# Fitting a nanobody to a putative nickel-responsive regulator

A glutamate stands out on one helix of the putative nickel-responsive regulator from Anaeromyxobacter dehalogenans, its negative charge surrounded by small, uncharged neighbours. This protein was the target for a 117-residue nanobody.

Target sequence: MLERIGISLEDGLLEQFDKLIAEKGYVNRSEAIRDLIRDALVQRAFTESSGREERVAVVTLVYDHDSSSLAQKLAHIQHENHRAVVSALHVHMDPHNCLEVLVLRGRGKDVVAMGESLVATRGVKYGKLVPATAGHDLG

Starting nanobody: QLQLVESGGGLVQAGGSLRLSCTASGSLLSMGWFRQGPGKEREFVAVILTVSGITYYVDSVKGRFTISRDNAKNTLYLQMNSLKSEDTAVYYCAASLAVSRLFFHYWGKGTRVTVSS

Computed backbone of the complex, before any changes:
Amino acid sequence: MLERIGISLEDGLLEQFDKLIAEKGYVNRSEAIRDLIRDALVQRAFTESSGREERVAVVTLVYDHDSSSLAQKLAHIQHENHRAVVSALHVHMDPHNCLEVLVLRGRGKDVVAMGESLVATRGVKYGKLVPATAGHDLG
Amino acid sequence: QLQLVESGGGLVQAGGSLRLSCTASGSLLSMGWFRQGPGKEREFVAVILTVSGITYYVDSVKGRFTISRDNAKNTLYLQMNSLKSEDTAVYYCAASLAVSRLFFHYWGKGTRVTVSS
């Protein structure tokens, strides 16, 4: 269900916005505004203090596979939070690099805390948790 | 829309202290400080993960600089002690909507810190 709205903006601000969205490759203002709103809603959901709402996130890790202690630490974190791990992809990229991608689901603070523990693990070369959604709050 | 506003820069003598602050206007999962010295590339200084409070520092500032965050004011701080001439730089506040140590999507305009000997 689509609603149409009018928005009033100062000429200078609108000009800056139009330049920005063209640089990002948006076709029109409505497309850019929708993405901004969706990003803000997803982000707010992860920073909200309610603690009861289900959130989804994706964690990407790159680390050296030959460090058995590191692999055990990462596995231990996933095991302690197994209810939050929806799926995991483990790829041996080369002898010194493993890529691991986790889909996490649970209360927002719990999901973020698990992601922080994984990213903060010593020896992880690259770690990032990105907020995501199951789509329920986006229409 | 997401704005990062730095303050607290200035001129200080070597051995002195400064505290930088950065006010954010949104919800963030990582915040940090970077700096760019004269003729140098921008470099990482410190980062804080906003939920756990876990911090990381570049080795050259460890023990001298402290990153912290006031959740109520949505304000990031960098306490800089025992300043050296090599700390002279423009300091940038950075933020991410993701939990990340390395990649930041939002940047402030910077605040200049000059350390004289």

Every structure and outcome here was computed, and none was tested in the laboratory. Numbering is sequential along each chain and follows no antibody scheme.

A script chose the changes and applied them to the running best. At first, that was the starting nanobody, which had no reliably predicted position on the target.

## 1. Val51→Asn/Val99→Met

Computed binding went down with Val51→Asn/Val99→Met. The pair put a polar amide in the nanobody's second binding loop, CDR2, and a longer, flexible side chain in its third, CDR3. Neither design docked convincingly, so contacts could not explain the drop.

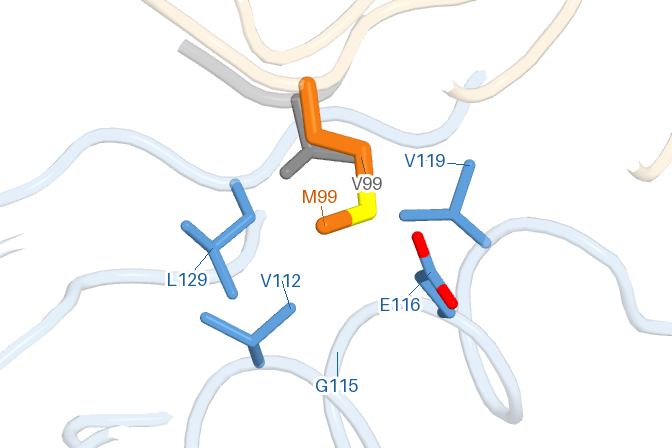
Val99→Met, with the old side chain in gray, the new one in orange, and target residues including Glu116, Val119 and Leu129 in blue. Each close-up shows one of several predicted models, with close polar atoms joined by dashes; the discussion ignores those that don't recur across predictions.

## 2. Leu28→Ala

Leu28→Ala was predicted to be tolerated, leaving binding about the same. Trimming this hydrophobic side chain in the first loop, CDR1, did not settle the nanobody's placement, and the change was not kept.

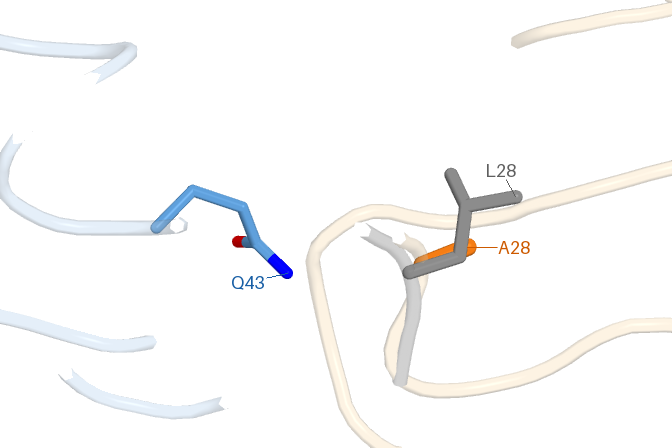
Leu28→Ala, shown with target Gln43.

## 3. Val51→Arg/Leu97→Thr

With Val51→Arg/Leu97→Thr, the modelled interaction got weaker. Hydrophobic residues gave way to a long, positive side chain in CDR2 and a small, polar one in CDR3. There was no dependable complex to show why this hurt.

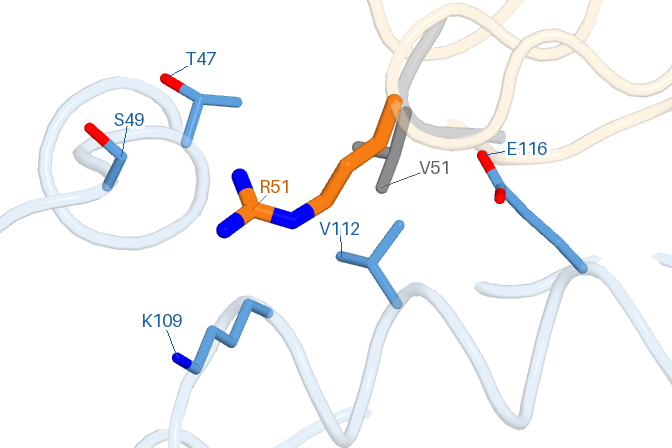
Val51→Arg, with target residues including Thr47, Lys109, Val112 and Glu116.

## 4. Leu28→Ala/Phe103→Asn

Leu28→Ala/Phe103→Asn left computed binding essentially unchanged. Pairing the CDR1 trim with the loss of a CDR3 aromatic ring still gave no clear binding mode. The starting nanobody remained the running best.

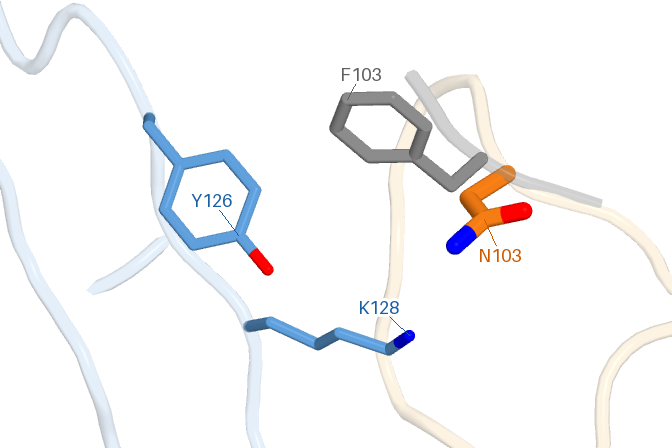
Phe103→Asn, shown with target Tyr126 and Lys128.

## 5. Leu49→Gly/Leu97→Tyr

Leu49→Gly/Leu97→Tyr made the modelled interaction stronger, and this variant became the running best. A credible complex appeared, in which Gly49, at the start of CDR2, grazed the target's helical glutamate, Glu116, while Tyr97 rested against target Gln43.

Glycine has no side chain, so it may have made room for the helix or let the loop bend differently. This variant alone could not assign the gain to either change.

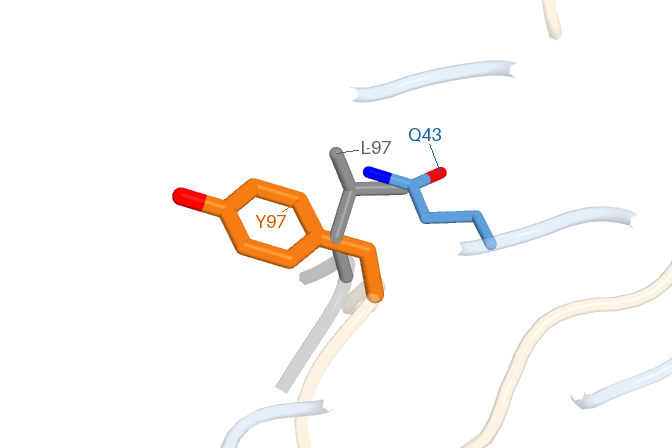
Leu97→Tyr, shown with target Gln43.

## 6. Gly49→Tyr/Gly53→His

Computed binding went down sharply with Gly49→Tyr/Gly53→His. Both glycines had lightly touched target Glu116, and with rings in their place the nanobody lost its defined position. Crowding was a plausible cause, though either change could have been responsible.

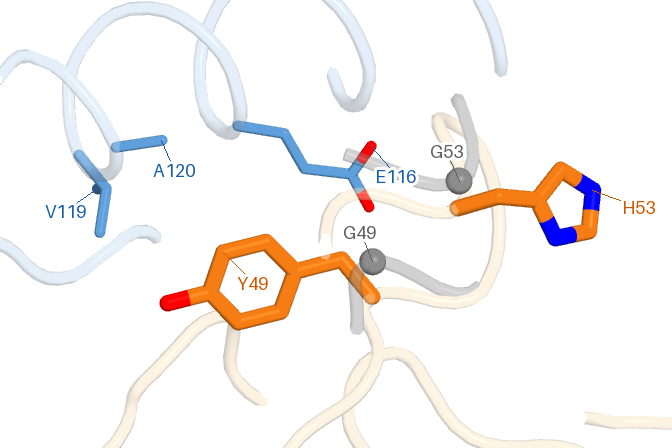
Gly49→Tyr/Gly53→His, with target Glu116, Val119 and Ala120.

## 7. Ser52→Ala/Phe103→Asn

Ser52→Ala/Phe103→Asn was predicted to be advantageous, and both changes were carried forward. In CDR2, alanine gave up serine's side-chain hydrogen bond to target Glu116, but kept the backbone bond to it and the packing against target Ala113. The backbone of binder Gly53 and Ile54 also gained hydrogen bonds to Glu116. In CDR3, Phe103 had leaned on target Tyr126, whereas Asn103 only brushed that residue and nearby Lys128.

Backbone NH groups make good partners for a carboxylate, and removing the hydroxyl may have let the loop close around the glutamate. The separate contributions of the changes remained unknown.

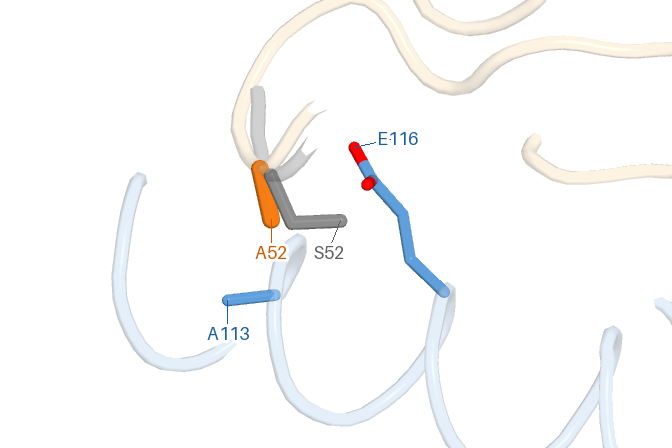
Ser52→Ala, shown with target Ala113 and Glu116.

## 8. Ala52→Gly

The modelled interaction got much weaker with Ala52→Gly, and no trustworthy complex remained. Alanine had packed against target Ala113 while its backbone bonded to Glu116. Deleting its methyl group probably cost that packing and loosened the loop.

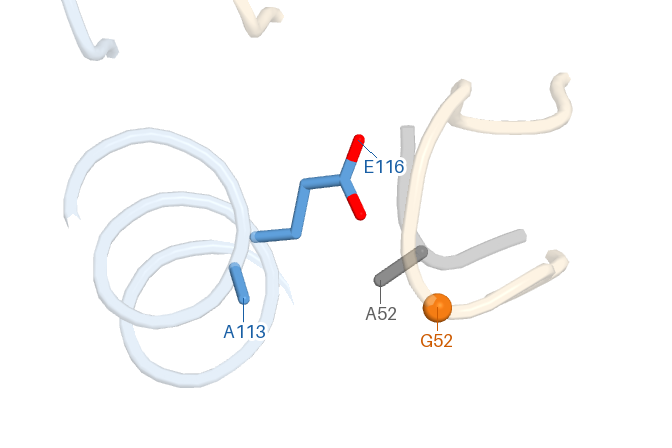
Ala52→Gly, shown with target Ala113 and Glu116.

## 9. Ala52→Thr/Val99→Phe

Ala52→Thr/Val99→Phe was predicted to be severely damaging. Binder Val99 had nestled among target Glu116, Val119 and Leu129, with a backbone-to-backbone hydrogen bond to the strand at Leu129. Enlarging it together with Ala52, which lay against the target helix, left the docking uncertain, perhaps because close-fitting spaces were overfilled.

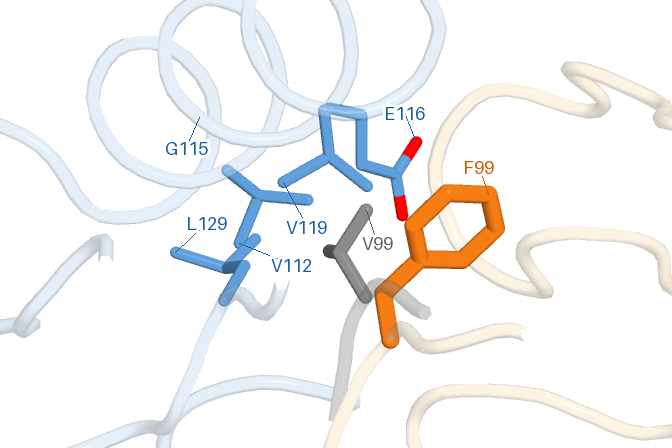
Val99→Phe, with target Val112, Gly115, Glu116, Val119 and Leu129.

## 10. Leu29→Val/Val99→Leu

Leu29→Val/Val99→Leu sent computed binding far down. Leu29 in CDR1 had reached a hydrophobic patch of target Phe46, Val112 and Pro131, and Val99 had fitted between helix and strand. After the swap, the nanobody could not be placed reliably. Both new residues were still hydrophobic, suggesting that length and branching mattered at one or both positions.

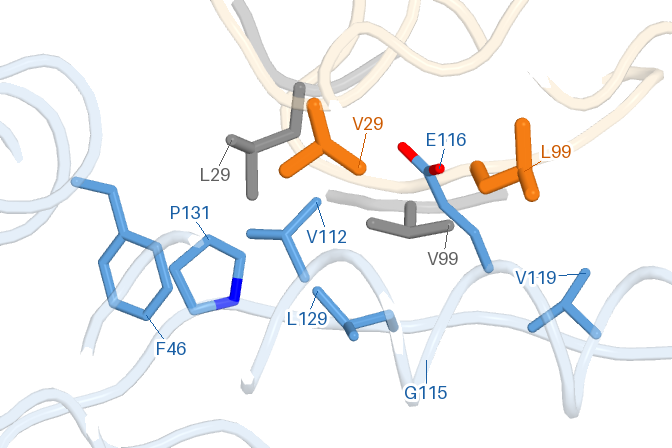
Leu29→Val/Val99→Leu, with target residues including Phe46, Val112, Val119, Leu129 and Pro131.

## 11. Val99→Phe

On its own, Val99→Phe made the modelled interaction weaker. The ring kept valine's packing partners and the backbone bond to target Leu129, but contacts shifted elsewhere. Binder Val51 and Ala52 lost their backbone bonds to target Glu116, and Val51 left target Lys109. New packing of binder Leu28, Val51 and Ile54 against target Gln43, Thr47 and Ala113, respectively, did not compensate.

Bulk in CDR3 seemed to have disturbed CDR2's hold on the glutamate. The steeper fall in variant 9 suggested that Thr52 had added damage there.

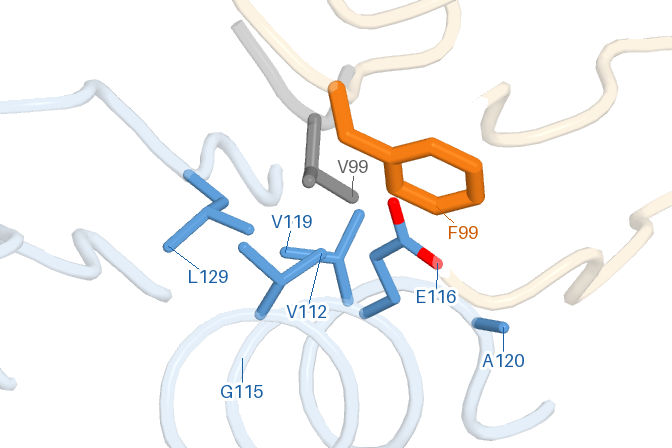
Val99→Phe, with target residues including Glu116, Val119, Ala120 and Leu129.

## 12. Tyr97→Leu

Computed binding went up with Tyr97→Leu, which restored the original residue and gave a new running best. Leucine still lay against target Gln43, and the backbones of binder Leu97 and Ser27 gained hydrogen bonds to that glutamine.

The smaller side chain may have let CDR3 and CDR1 approach the glutamine's amide, which can both donate and accept hydrogen bonds. The result also pointed toward Gly49 as the useful part of variant 5.

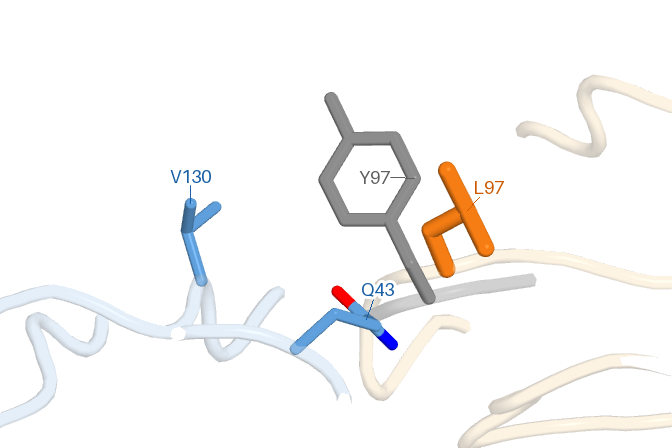
Tyr97→Leu, shown with target Gln43 and Val130.

## 13. Gly49→Leu/Leu97→Tyr

With Gly49→Leu/Leu97→Tyr, the modelled interaction got far weaker. The arrangement that held Gly49 near target Glu116 and Leu97 against target Gln43 was no longer confidently predicted. This sequence differed from the well-docked variant 7 only at position 49, which implicated Leu49, probably through its bulk or its more restricted backbone.

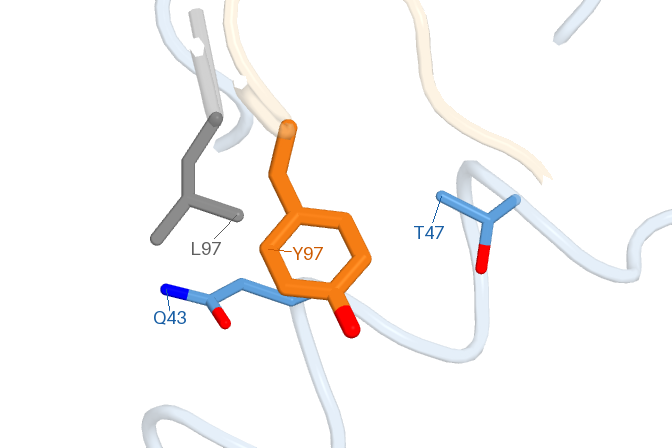
Leu97→Tyr, shown with target Gln43 and Thr47.

## 14. Gly49→Arg

Gly49→Arg was predicted to be highly damaging. A positive side chain near target Glu116 could in principle form a salt bridge, yet no convincing complex emerged. As with leucine, the likely reading was that this position needed glycine's small size or flexibility.

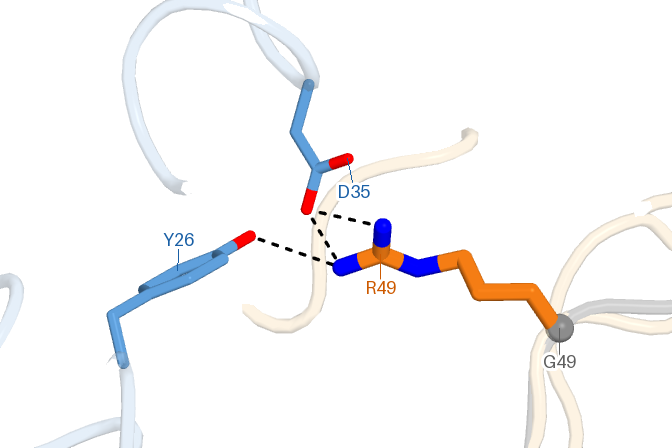
Gly49→Arg, with the old binder laid onto the new pose and target Tyr26 and Asp35 drawn.

## 15. Ala52→Tyr/Tyr56→Asp

Computed binding went down steeply with Ala52→Tyr/Tyr56→Asp, and the binding mode became unclear. Tyr56, just past the tip of CDR2, had lain against target Ala120 and Arg122 and hydrogen-bonded to the arginine. Aspartate offered a complementary charge but little packing surface, while a ring at position 52 may have collided with the helix around target Ala113. Either could have caused the loss.

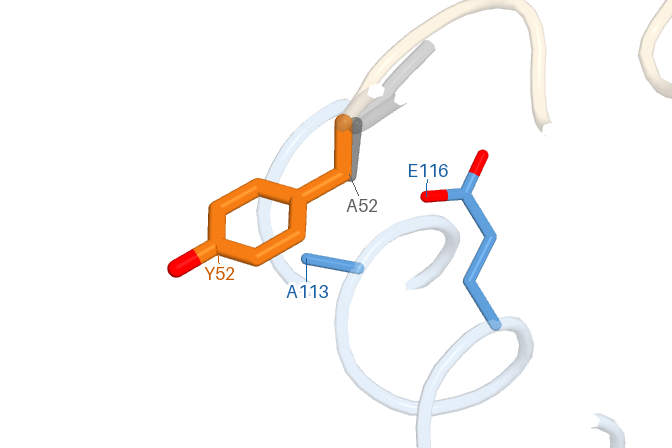
Ala52→Tyr, shown with target Ala113 and Glu116.

## 16. Val51→Asn/Val99→Trp

Val51→Asn/Val99→Trp made the modelled interaction much weaker, leaving no dependable placement. Val51 had packed against target Lys109 and Val112, with its backbone bonded to Glu116. Polar asparagine probably suited that packing poorly, and tryptophan was even bulkier than the phenylalanine tried at position 99, but their effects were not separated.

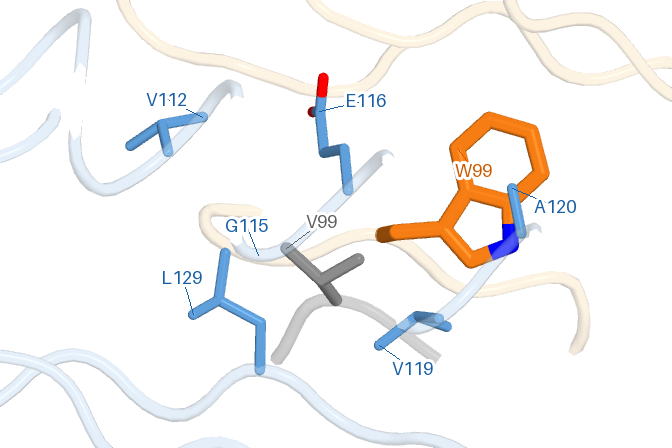
Val99→Trp, with target residues including Val112, Glu116, Val119 and Leu129.

## The final design

Variant 12 was the best overall: QLQLVESGGGLVQAGGSLRLSCTASGSLLSMGWFRQGPGKEREFVAVIGTVAGITYYVDSVKGRFTISRDNAKNTLYLQMNSLKSEDTAVYYCAASLAVSRLNFHYWGKGTRVTVSS

It carried Leu49→Gly/Ser52→Ala/Phe103→Asn. Its predicted binding was far better than the starting nanobody's, although confidence in the interface was only moderate.

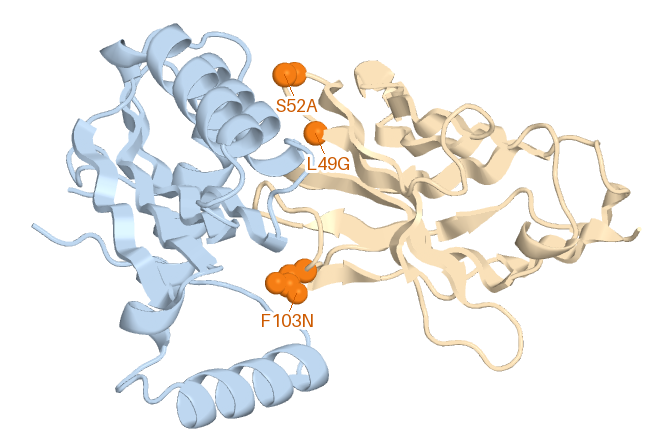
The final complex, with the target in pale blue, the binder in pale orange and the side chains that differ from the start as orange spheres.

## What this target wants from a binder

The predictions favored a compact CDR2 that offered the backbone of residues 51 to 54 to target Glu116. That went with glycine at binder position 49, where leucine and arginine were costly, and alanine at 52, where even removing the methyl group hurt badly. Binder Val51 and Ile54 added packing along the helix.

Around this centre, the models favored aliphatic side chains of modest size: Val99 beside target Val119 and Leu129, Leu97 over tyrosine at target Gln43, and Leu29 against target Val112 and Pro131. Asn103 was retained, but its own benefit was never established.

Polar contacts completed the modelled interface, though none of these positions was changed alone. Target Arg122 hydrogen-bonded to binder Tyr56 and the Tyr57 backbone and formed a salt bridge with binder Asp59, despite the like charge of binder Lys62 nearby. Binder Arg101 bonded to the backbone of target Val119 and Val124.

The main thing to avoid was extra bulk near the glutamate. Every variant that enlarged binder Gly49, Ala52 or Val99, alone or with another change, lowered computed binding.